# Nanobody substitutions against an HPt domain-containing protein

The target is an HPt domain-containing protein from Desulfobacterales, possibly one domain of it: MKDAIYGRKMMADISMLDMEIIQETLDDGGPELLEEMKDMLDEEYAEQIESLKQAAEQSDSATISEIAHKFKGECVSLGFTALSEKCEEIEIKGKNNDLSDIGSLLGQMKNIYEQSISEIKDFVSAA

The starting nanobody, numbered sequentially along its chain, is: DVQLQESGGGLVQAGGSLRLSCAASGSVDDFAMLGWWRQAPGKEREFVARISSNRKTKLADSVKGRFTISIDSAENTLALQMNRLKPEDTAVYYCFAWHGRAYWGQGTQVTVSS

The predicted pose of the binder on its target:
Amino acid sequence: MKDAIYGRKMMADISMLDMEIIQETLDDGGPELLEEMKDMLDEEYAEQIESLKQAAEQSDSATISEIAHKFKGECVSLGFTALSEKCEEIEIKGKNNDLSDIGSLLGQMKNIYEQSISEIKDFVSAA
Amino acid sequence: DVQLQESGGGLVQAGGSLRLSCAASGSVDDFAMLGWWRQAPGKEREFVARISSNRKTKLADSVKGRFTISIDSAENTLALQMNRLKPEDTAVYYCFAWHGRAYWGQGTQVTVSS
């Protein structure tokens, strides 16, 4: 390994965000654009987590998969990489009709969401 | 690659109305965020309005109650209805779309005379 691939991978594994997308957002629209993107995701997350909980209570794996798939796309687009990966895991569980640990996955999703928001705030403060 | 084209800008007297439109090369239903920003001479670009793919909207406090943002899926356009215009609304208005990155239109001039 001639470069710091493993080092870069470890740093990427720590970060919840696609920092290239976040930096491009700051370059294109400044902190105000990033704040508006964060606020919009806050609104979407609140709705999506409630819908996922409700579908889980109904054991409705198809609806879980649909919700997770849509939210995954939004997260990817906005640079919320870790959250999108959790959405994909939930989507796959829904497709496989495997809801045995869905409550744990939704709890992990919440933690990832909160850490992602914290990283956005830290990044904006450091700019 | 997303292309955005604004139209509907112009000169209007205070109290008047304008409707801005933005044509997008991609489906307006597929963007995570669409919106309008504006920049007055010597000022930073500032937020005006946004609409999500779920049709949830937000307007800046300075335009709330006077402006309305909407999507016309059949025409594949984003619109900004601007009513009760004031001289302080004078700016270049930019259509904005988020799809993996930011896309901006070229801007359309809105001038409100007193």

All structures and binding outcomes here are computational predictions, and none has been measured.

## 1. R50D and K58R

Q: What is your best estimate of whether R50D with K58R, both in the binder's CDR2, strengthens, weakens or preserves binding?

A: The pair weakens it, by this estimate, so the starting design stays as the parent. R50 forms salt bridges with target E36 and E43, whereas D50 puts a negative charge beside E36. R58 keeps the lysine's bridges to target E36 and D39 and adds E43, but binder F47 loses its hold on target E32. Charge repulsion is a plausible cause, though this mutant cannot separate the substitutions.

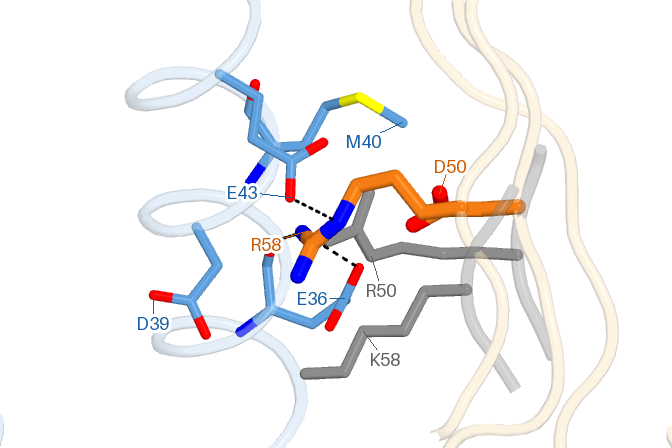
R50D and K58R near target E36, D39, M40 and E43, with old side chains gray, new ones orange and target residues blue. These views use one predicted model apiece and draw its polar contacts as dashes; the text follows the consensus of the predictions, so the two can differ.

## 2. A102K

Q: Does A102K, in CDR3, raise binding?

A: It doesn't; predicted binding is flat, and the parent stays. A102 rests against target D28, while the lysine hydrogen-bonds to target T25 and touches M37. The pose shifts and binder S53 loses its hydrogen bond to target E74, so gains and losses may cancel.

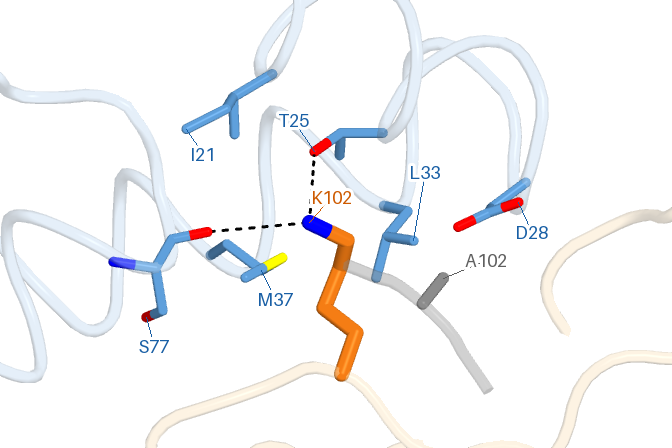
A102K with target I21, T25, D28, L33, M37 and S77.

## 3. K58R

Q: Would K58R alone hurt how this binder sticks to the target?

A: No, it likely has no real effect, and it is not kept. Arginine preserves the positive charge and the salt bridge to target E36, though the bridge to D39 goes. This points to R50D as the likely liability in the first mutant.

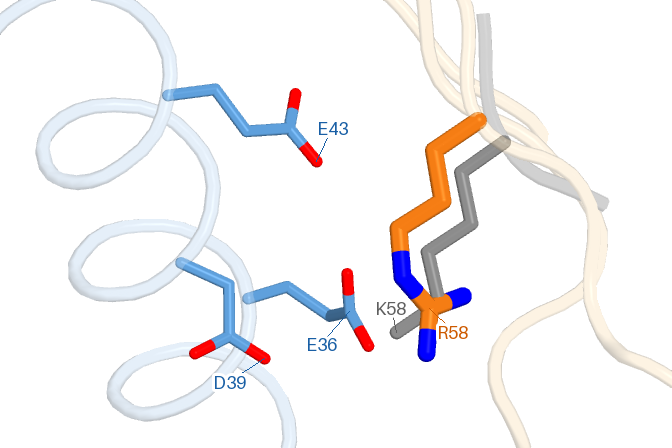
K58R with target E36, D39 and E43.

## 4. R50V

Q: Would you expect R50V to strengthen, weaken or preserve binding?

A: It weakens it greatly, by this estimate, and is discarded. The mutant yields no reliable bound structure, so its contacts cannot be read. A short, uncharged valine cannot replace arginine's salt bridges to target E36 and E43, which probably anchor the binder.

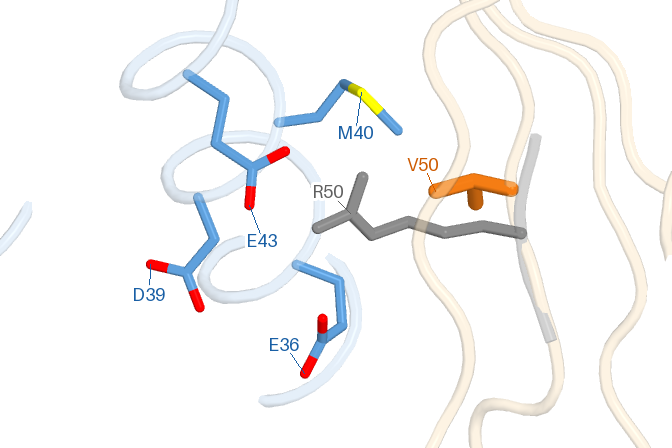
R50V with target E36, D39, M40 and E43.

## 5. W98Y

Q: Can you say whether W98Y, in CDR3, raises binding?

A: It doesn't; computed binding is about level, so W98 stays. Tryptophan lies against target I21, T25, M37, S77 and L78 and hydrogen-bonds to S77. Tyrosine keeps M37 and L78 and hydrogen-bonds to T25, suggesting that a smaller ring can cover the core of this largely nonpolar patch.

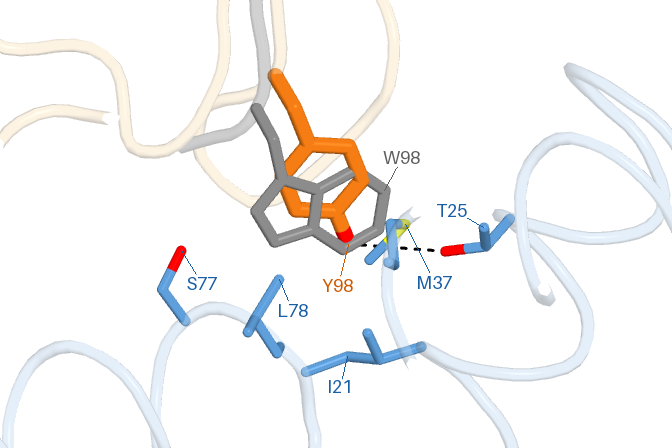
W98Y with target I21, T25, M37, S77 and L78.

## 6. A32V

Q: Would A32V, in CDR1, hurt binding?

A: No, it should actually help, and this mutant becomes the parent. Alanine only grazes target M40, S77 and L78, while valine sits firmly against L78. Its extra methyl groups probably fill space beside that hydrophobic side chain.

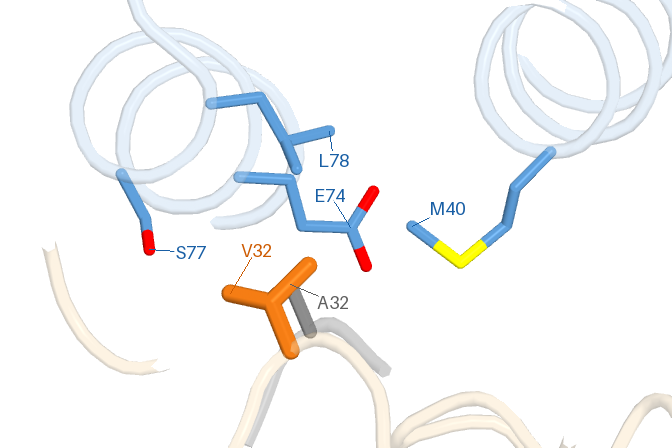
A32V with target M40, E74, S77 and L78.

## 7. R50P

Q: What is your estimate for R50P: stronger, weaker or unchanged binding?

A: Much weaker, by this estimate, so the parent keeps R50. Proline scarcely reaches target E36, giving up the salt bridges to E36 and E43 and the contact with M40. It may also strain the backbone, but the feature shared with aspartate and valine is the loss of a long, positive side chain.

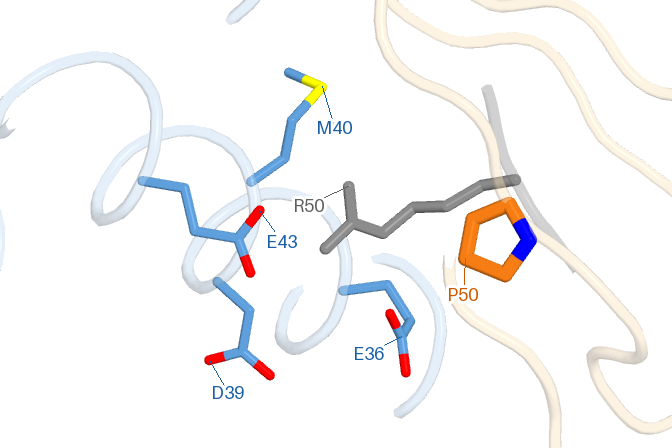
R50P with target E36, D39, M40 and E43.

## 8. N54T

Q: Does N54T, in CDR2, improve binding?

A: It doesn't; the prediction is essentially unchanged, and N54 stays. Asparagine hydrogen-bonds to target E44 and K70. Threonine keeps the bond to E44 and nestles against that residue, so the link to K70 appears dispensable.

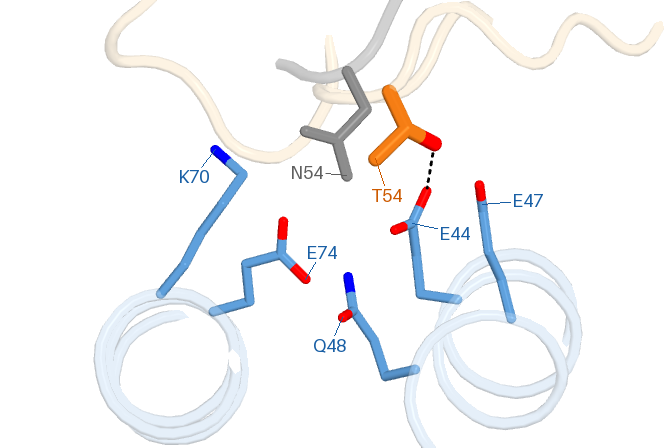
N54T with target E44, E47, Q48, K70 and E74.

## 9. N54S and G100Y

Q: Would N54S in CDR2, together with G100Y in CDR3, hurt binding?

A: No, the pair is predicted to help, and both substitutions enter the parent. S54 keeps the hydrogen bond to target E44 and drops K70. Y100 retains glycine's backbone hydrogen bond to target S77 and lays its ring against V76 and S77, while binder W98 gives up its contact with the S77 side chain. The added ring surface could explain the gain, but neither substitution is tested alone.

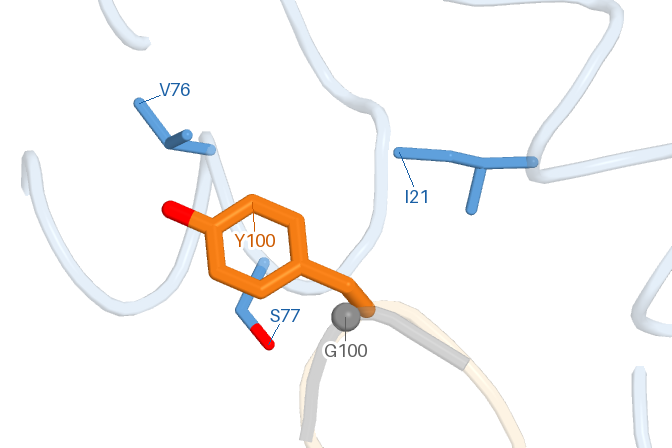
G100Y with target I21, V76 and S77.

## 10. K56R

Q: By your best estimate, does K56R, in CDR2, strengthen, weaken or preserve binding?

A: It preserves it, by this estimate, and the parent is unchanged. K56 lies along target E43 and E47 and forms a salt bridge with E47. Arginine keeps that bridge and loses the E43 contact, at no apparent cost.

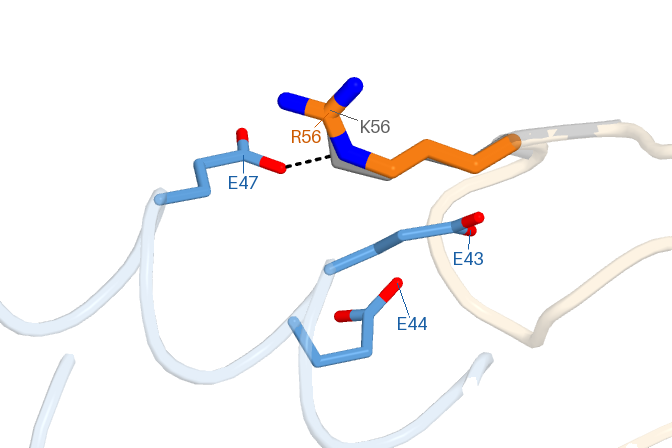
K56R with target E43, E44 and E47.

## 11. K56I

Q: Does K56I raise binding?

A: It doesn't; modelled binding holds steady, and K56 stays. Isoleucine gives up the salt bridge to target E47 and leans on E43 and E44, while binder S54 gains a hydrogen bond to target K70. Either these contacts compensate or the bridge contributes little.

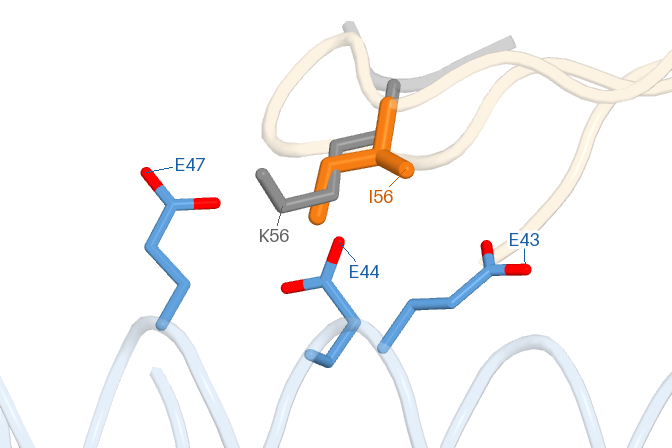
K56I with target E43, E44 and E47.

## 12. K56Y

Q: Would K56Y harm the binder's grip?

A: No, it probably makes little difference, and it is not adopted. Tyrosine rests against target E44 and E47 and replaces the salt bridge with a hydrogen bond to E47. Binder S54 again reaches target K70. The site seems to have room for a bulky neutral ring.

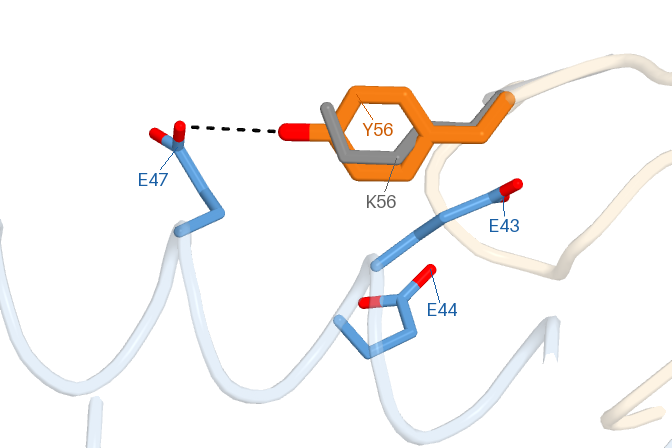
K56Y with target E43, E44 and E47.

## 13. K56N

Q: Do you expect K56N to strengthen, weaken or preserve binding?

A: It is expected to preserve it, and the parent keeps its lysine. Asparagine trades the salt bridge for hydrogen bonds to target E44 and E47. With such different side chains faring alike, position 56 appears to need neither a charge nor a particular shape.

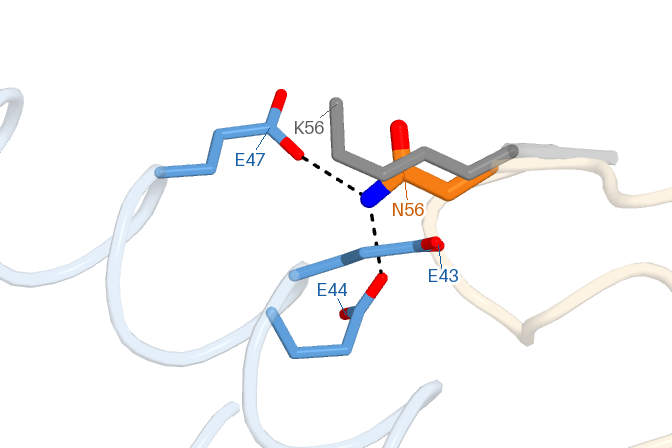
K56N with target E43, E44 and E47.

## 14. W98F

Q: Can you say whether W98F raises binding?

A: It does, in the prediction, and this mutant becomes the parent. Phenylalanine keeps tryptophan's contacts with target T25, M37 and L78, losing I21 and the hydrogen bond to the S77 backbone. Binder Y100 now bonds to S77 backbone to backbone. A compact, nonpolar ring may fit better beside Y100, though the contacts alone don't explain the gain. W98Y was tried in an earlier parent, so its level result cannot simply be attributed to the hydroxyl.

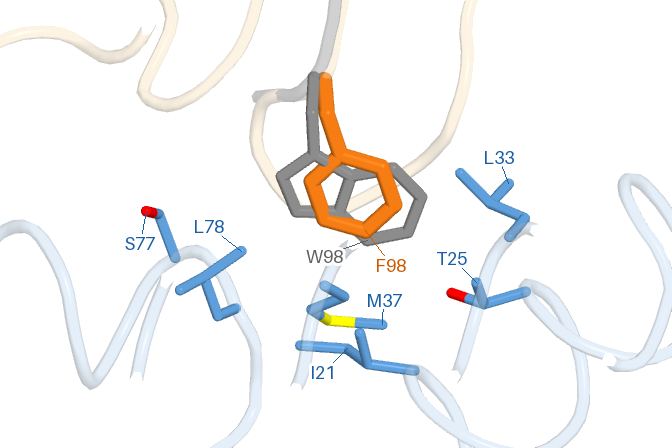
W98F with target I21, T25, L33, M37, S77 and L78.

## 15. S53R

Q: Would S53R, in CDR2, hurt binding?

A: No, it likely has no real effect, and S53 stays. Serine hydrogen-bonds to target E74, while arginine only brushes G73 and E74 and forms no salt bridge despite the opposite charge nearby. The serine's bond seems to matter little.

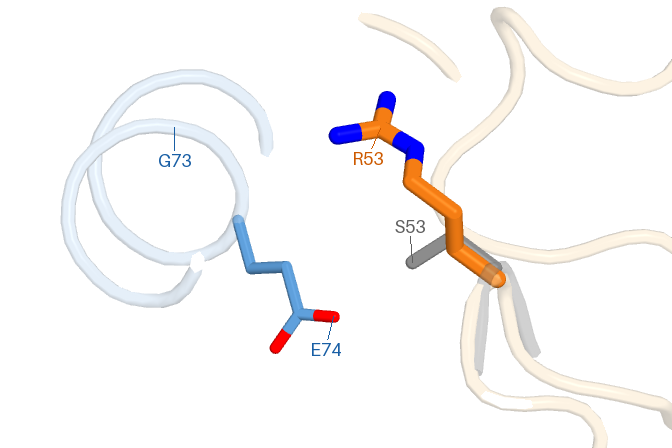
S53R with target G73 and E74.

## 16. S53F

Q: What is your best estimate of how S53F affects binding?

A: It preserves it, by this estimate, and is not carried forward. Phenylalanine exchanges the hydrogen bond to target E74 for contact with M40, E44, F71 and E74, and binder F98 picks up target I21. Covering acidic groups with a nonpolar ring may offset the extra packing.

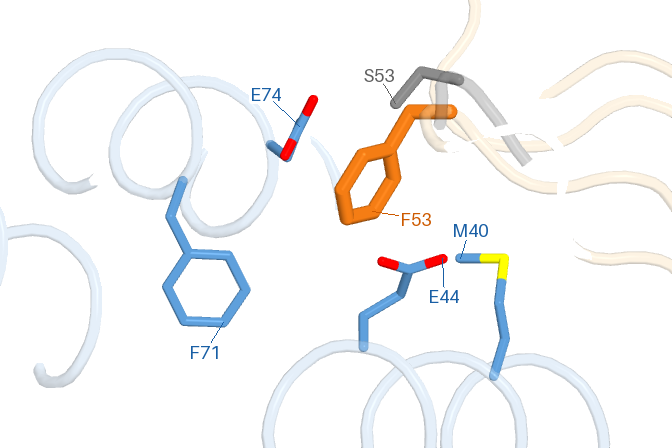
S53F with target M40, E44, F71 and E74.

## The final design

The best design overall is mutant 14, carrying A32V, N54S, W98F and G100Y. It is predicted to bind far better than the start, with a confidently modelled interface.

Its sequence is: DVQLQESGGGLVQAGGSLRLSCAASGSVDDFVMLGWWRQAPGKEREFVARISSSRKTKLADSVKGRFTISIDSAENTLALQMNRLKPEDTAVYYCFAFHYRAYWGQGTQVTVSS

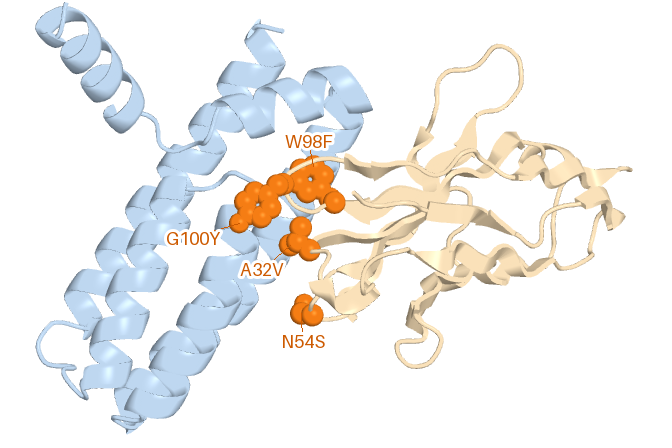
The whole final complex, with the target pale blue, the binder pale orange and side chains that differ from the start as orange spheres.

## What this target wants from a binder

The predictions favor a long, positive side chain at binder position 50, where arginine bridges target E36 and E43 on an acidic helical face. Nearby, either lysine or arginine at 58 pairs with target E36.

They also favor close packing around target M37, L78, V76 and S77: valine at binder position 32, phenylalanine at 98, and tyrosine at 100, the last tested only alongside serine at 54. Binder M33, W37, F47 and F96 cover target E32, L33, E36, M37 and M40, though their importance is untested.

At binder position 54, each small polar residue tried keeps a hydrogen bond to target E44. Positions 53 and 56 tolerate varied chemistry without predicted gain, so extra contacts or an added positive charge are not enough in themselves. The clearest thing to avoid is replacing R50 with a short uncharged residue, and probably with an acidic one.